Student: What is the target, and how does the starting design sit on it?

The target is a response regulatory domain-containing protein from Hyphomicrobiales: MASLQELNARDIQRPAVLIVEDEPLLRIHAADIVEEAGFIAIEANNADEAVRILENRNDIVLLFTDVQMPGSMDGLKLAHAVRNRWPPIKIVIVSGHLQVAKNDLPHDSRFFGKPFETTKMIAELRALIG

The starting minibinder is: SEEERRMYERAYPAFARHLRRKVFERFVREQRALGELSDEEILRRADAFVAAVSKTPKFIKLVEGLAMAYVRAHQ

Predicted starting complex, target first:
Amino acid sequence: MASLQELNARDIQRPAVLIVEDEPLLRIHAADIVEEAGFIAIEANNADEAVRILENRNDIVLLFTDVQMPGSMDGLKLAHAVRNRWPPIKIVIVSGHLQVAKNDLPHDSRFFGKPFETTKMIAELRALIG
Amino acid sequence: SEEERRMYERAYPAFARHLRRKVFERFVREQRALGELSDEEILRRADAFVAAVSKTPKFIKLVEGLAMAYVRAHQ
């Protein structure tokens, strides 16, 4: 039977957000946003690493991925794979000035153009994860 | 407008300082995990690394974008 102290420790545990970004400065910035929002930031440099992390963790509740960089079709492909293989995980997609057609986005994903305002993104992450 | 320009000129250095601090902290944490250098040497190298990163176009463009997004959200 769990003690009150053990129950309180579990209540302190924070959900994890998986950040997929190959550019180190953007990844640092995204991690800062995630931590400011109150969540654990788990970082991946690419889609393959992201999949390995997802296969080995069960505490990831949100995917935060950039799909608008040179060679970034992996990010959109990753978002679809996550929607299909881990349906409860919420998906936030960020994009620069290239247009991504709505039909190309995974079902129930959220999309934000870059540059996005930091305080608004923090609030959005909190609303999505709760 | 002139109000927007003033807001940008205050926001830019604040975002730059914040991002430099995060880069510094990341470098220090990673070097400590390797366990190969003294803390004194790690801090010295962190200062040099942040100085170099701060001059890169990617750093400058990121800070500019953050400052512009801030101005647009608070005008």

Tutor: The binder's first helix sets H18 and K22 against target D32, and R26 against target I28 and E43. V53, in its second helix, meets target L25. Its third helix runs across target E23, L25, L26, H29, P115, E117 and K120. All structures and effects here are computed predictions, judged at the interface, rather than measurements.

Student: We begin with F15V, in the first helix. F15 grazes target T118. What happens?

Tutor: The replacement is predicted to be neutral, so the starting design remains the incumbent. Valine makes no steady contact, and binder A69 loses target P115. The ring's light touch seems dispensable.

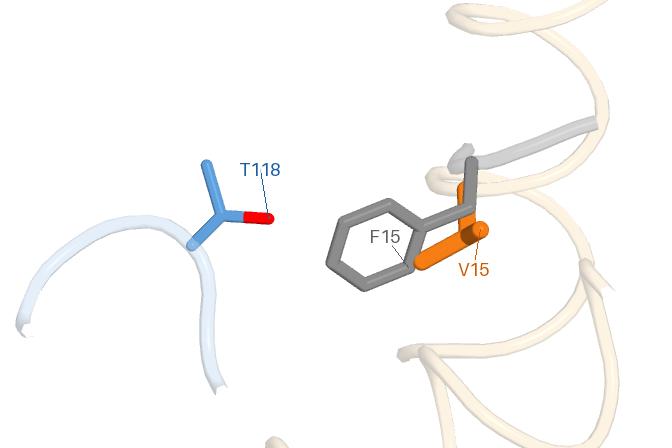
F15V beside target T118, with the old side chain gray, the new one orange and target residues blue. Only one of the repeated predictions is pictured each time, with dashes for its possible hydrogen bonds; the discussion ignores those that don't recur across predictions.

Student: What about R26Y? R26 rests on target I28 and forms a salt bridge with E43, though it lies near the like-charged R27.

Tutor: Predicted affinity decreases sharply, and no reliable pose emerges. Tyrosine cannot supply a positive charge for E43, which probably matters more than relieving repulsion.

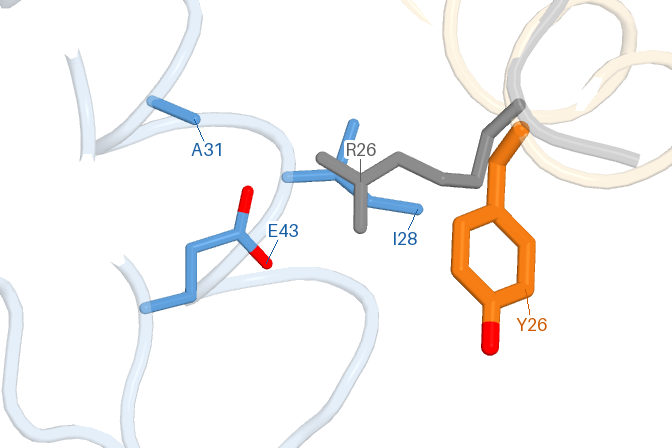
R26Y overlaid on the incumbent's pose, with target I28, A31 and E43.

Student: And R26N, at that same position by target I28 and E43?

Tutor: It is expected to be a much weaker binder, again with uncertain placement. Asparagine is polar but short and uncharged, so it likely replaces neither of arginine's contacts.

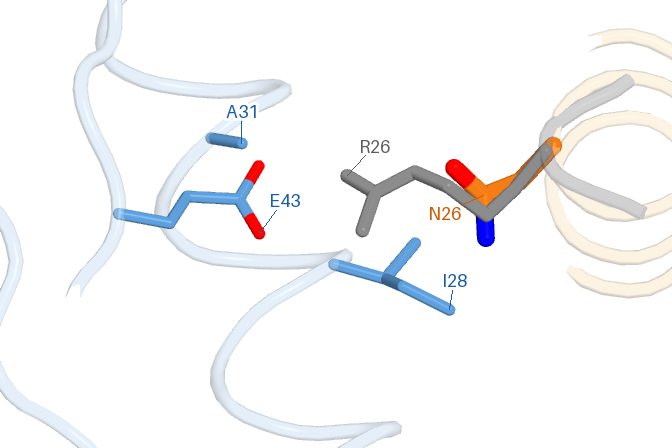
R26N overlaid on the incumbent's pose, with target I28, A31 and E43.

Student: How does L19P fare? L19, in the first helix, has no steady target contact.

Tutor: It is predicted to bind far more weakly. The binder adopts a different pose, with proline just brushing target D32. Proline may distort the helix carrying H18 and K22, and losing leucine's bulk may also count.

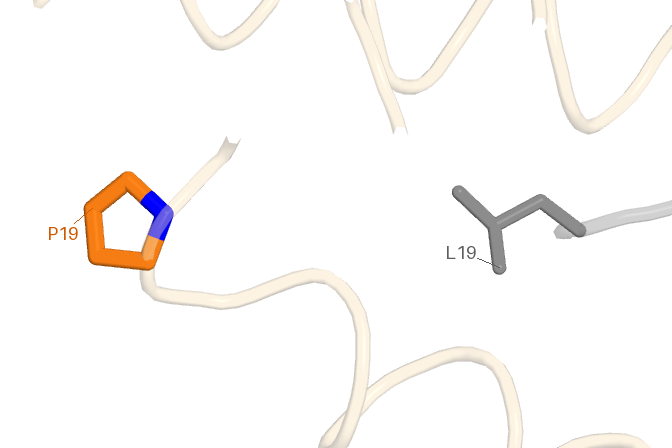
L19P, with the incumbent overlaid on the variant's pose.

Student: What does V23A do? V23 lightly touches target L25 and I28.

Tutor: The change is predicted to be strongly deleterious, leaving no dependable pose. Such faint contacts hardly explain that, though valine may help fill the space between binder and target.

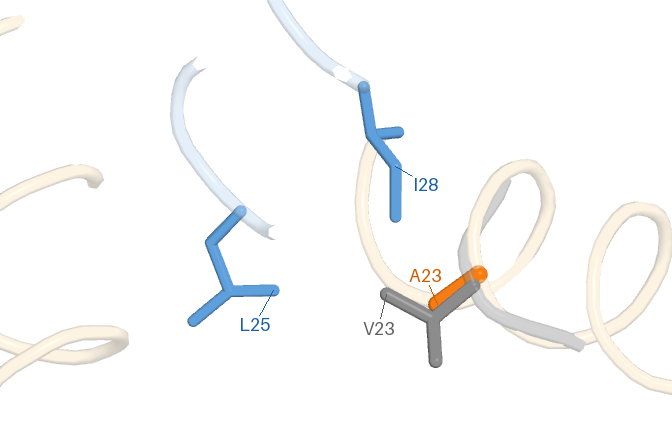
V23A with target L25 and I28.

Student: Next is P13A, in the first helix, where P13 has no steady hold on the target. How does it compare?

Tutor: This variant is predicted to bind more tightly and becomes the incumbent. Alanine makes no steady contact either, so the interface offers no explanation. It generally suits helices better than proline, which might help.

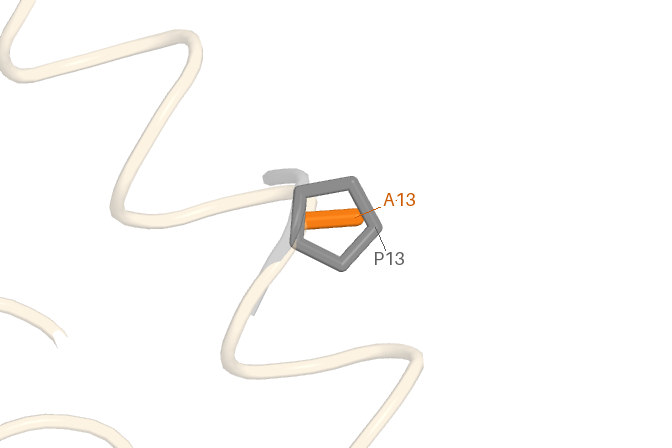
P13A, with no target residue near enough to show.

Student: With A13 carried forward, what about K22Q? K22 lies against target D32 and forms a salt bridge with it.

Tutor: Predicted affinity decreases greatly, and the binder has no convincing placement. Glutamine can hydrogen-bond but is uncharged, suggesting that D32 needs a positive partner.

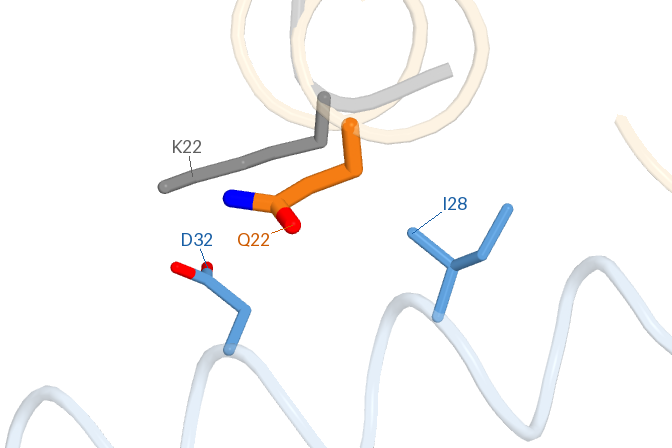
K22Q overlaid on the incumbent's pose, with target I28 and D32.

Student: And F15H, replacing the ring that skims target T118?

Tutor: It is predicted to be beneficial, so the incumbent now carries A13 and H15. Histidine has no steady target contact. Neither did valine, which was predicted to be neutral, so contacts leave the gain unexplained.

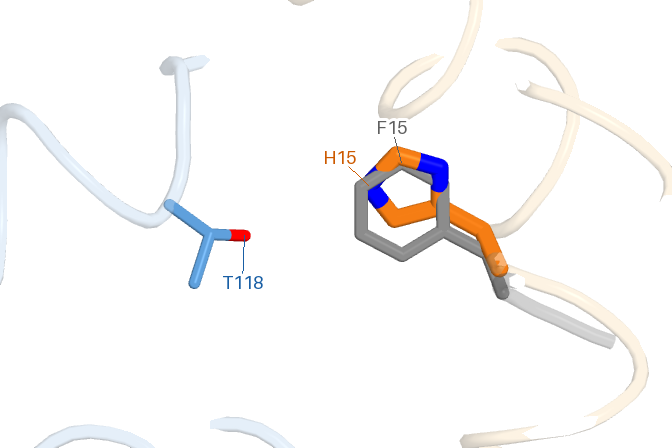
F15H with target T118.

Student: What happens with L66R, in the third helix? L66 sits against target H29.

Tutor: The result is expected to be a far weaker binder. Arginine keeps H29, reaches target T118 and forms a salt bridge with E36, but the pose shifts. Binder K22 gains target I28, and V53 and K58 gain L25, while K22 loses its packing on D32, and A69 and A73 lose E117. The long, charged side chain probably unsettles more than it adds.

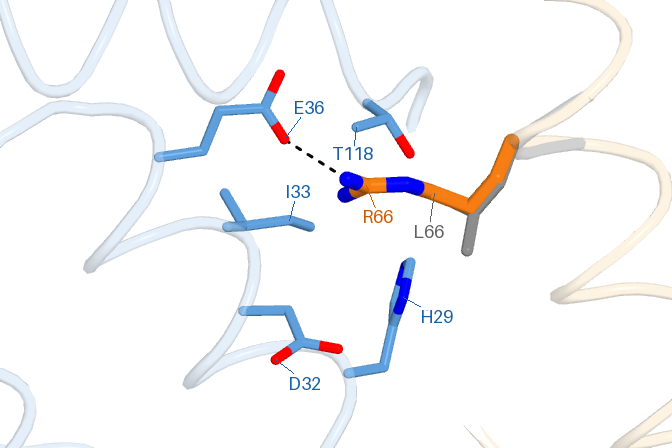
L66R with target H29, D32, I33, E36 and T118, the incumbent overlaid on the variant's pose.

Student: In the current incumbent, L19 rests on target L25. What does L19D do?

Tutor: It is predicted to bind much more weakly, with no trustworthy pose. A carboxylate is presumably a poor partner for the hydrophobic L25.

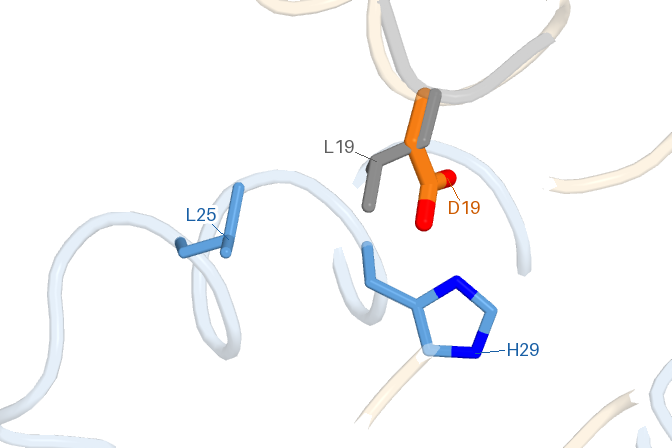
L19D overlaid on the incumbent's pose, with target L25 and H29.

Student: And L19A, at the same contact with target L25?

Tutor: Predicted affinity again decreases steeply, and placement is uncertain. Alanine is uncharged and favors helices, so the likeliest cost shared with proline and aspartate is the loss of leucine's hydrophobic bulk.

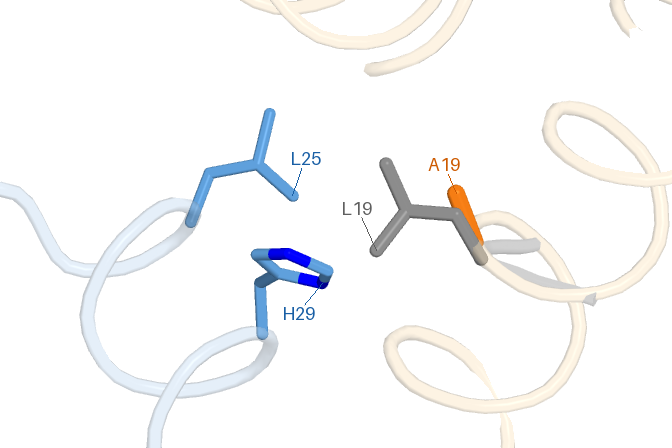
L19A overlaid on the incumbent's pose, with target L25 and H29.

Student: How does R26Y do alongside A13 and H15? R26 still contacts target I28 and E43.

Tutor: As before, it is predicted to be strongly deleterious and yields no settled pose. The need for arginine apparently persists in this background.

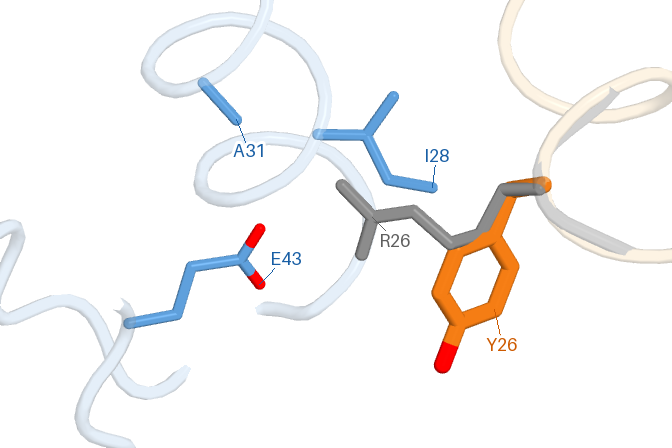
R26Y overlaid on the current incumbent's pose, with target I28, A31 and E43.

Student: What about A13P, which restores proline? A13 makes no steady target contact.

Tutor: Predicted affinity is about unchanged, and the incumbent keeps alanine. Proline makes no steady contact, while binder R26 again lies near target R27. With H15 present, alanine's earlier advantage is not evident, so any helix benefit is doubtful or depends on context.

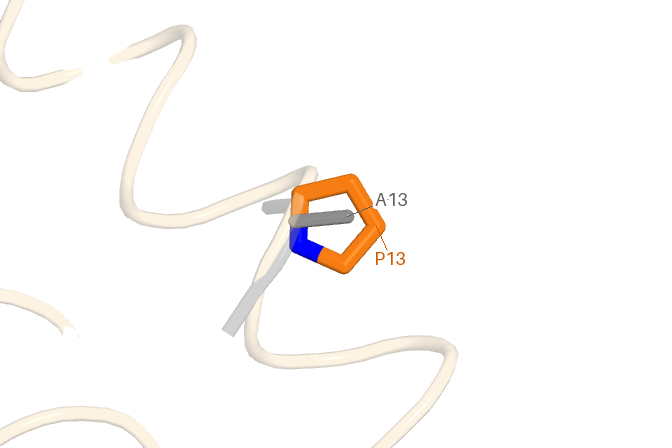
A13P, with no target residue near enough to show.

Student: What does L62F do in the third helix? L62 nestles against target L25, L26 and H29.

Tutor: It is expected to be a much weaker binder. Phenylalanine keeps all those partners, binder Y70 and H74 gain target E117, and binder R26 approaches the like-charged target R27. These contacts don't clearly explain the loss, but the larger, rigid ring may fit less well.

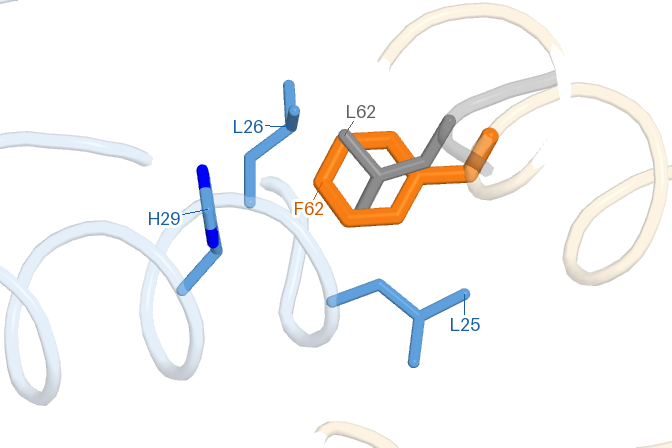
L62F with target L25, L26 and H29.

Student: And R26E, where arginine meets target I28 and E43?

Tutor: This variant is predicted to bind far more weakly and has no reliable pose. Glutamate would face the similarly negative E43, probably turning attraction into repulsion.

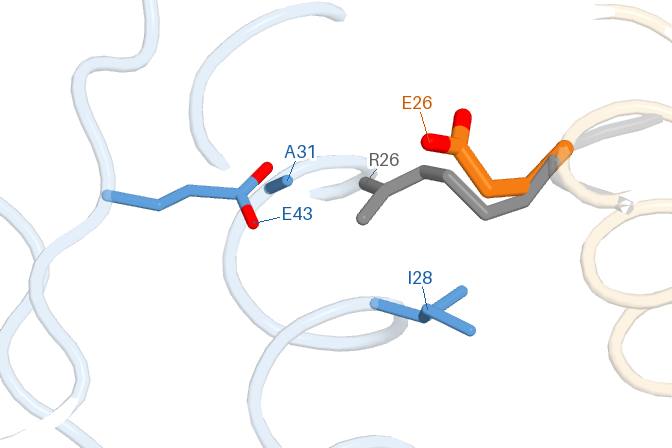
R26E overlaid on the incumbent's pose, with target I28, A31 and E43.

Student: How about R26F, at that contact with target I28 and E43?

Tutor: Predicted affinity decreases by a wide margin. Phenylalanine still lies against I28, but the salt bridge is gone and the pose shifts. Every replacement here removes the positive charge, suggesting that packing alone is insufficient.

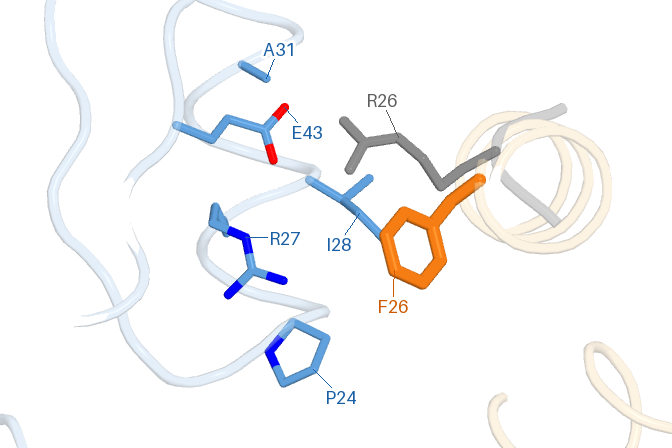
R26F with target P24, R27, I28, A31 and E43.

Student: Which design is best overall?

Tutor: The incumbent with P13A and F15H, which is predicted to bind far more tightly than the start and has a confidently modelled interface. Its sequence is: SEEERRMYERAYAAHARHLRRKVFERFVREQRALGELSDEEILRRADAFVAAVSKTPKFIKLVEGLAMAYVRAHQ

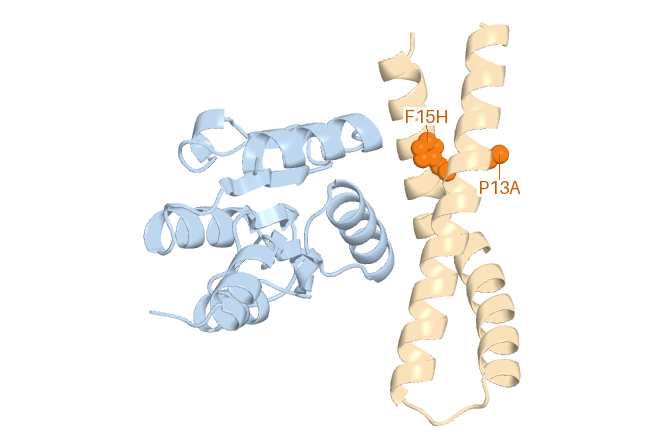
The final complex, with the target pale blue, the binder pale orange and side chains differing from the start as orange spheres.

Student: So what does this target want from a binder?

Tutor: The predictions favor positive side chains facing its acids: binder K22 at D32, beside a hydrogen bond from H18, and R26 at E43, also resting on I28. They favor leucines at binder positions 19, 62 and 66 over target L25, L26 and H29, and valine over alanine at 23. Binder K58 pairs with target E23, F59 meets L25, A69 meets P115 and E117, and A73 meets E117, though these positions were not varied.

The predictions argue against removing the charge at 22 or 26, shrinking 19 or giving it proline or aspartate, and placing phenylalanine at 62 or arginine at 66. Without steady target contacts, histidine is favored at 15 and, less certainly, alanine at 13.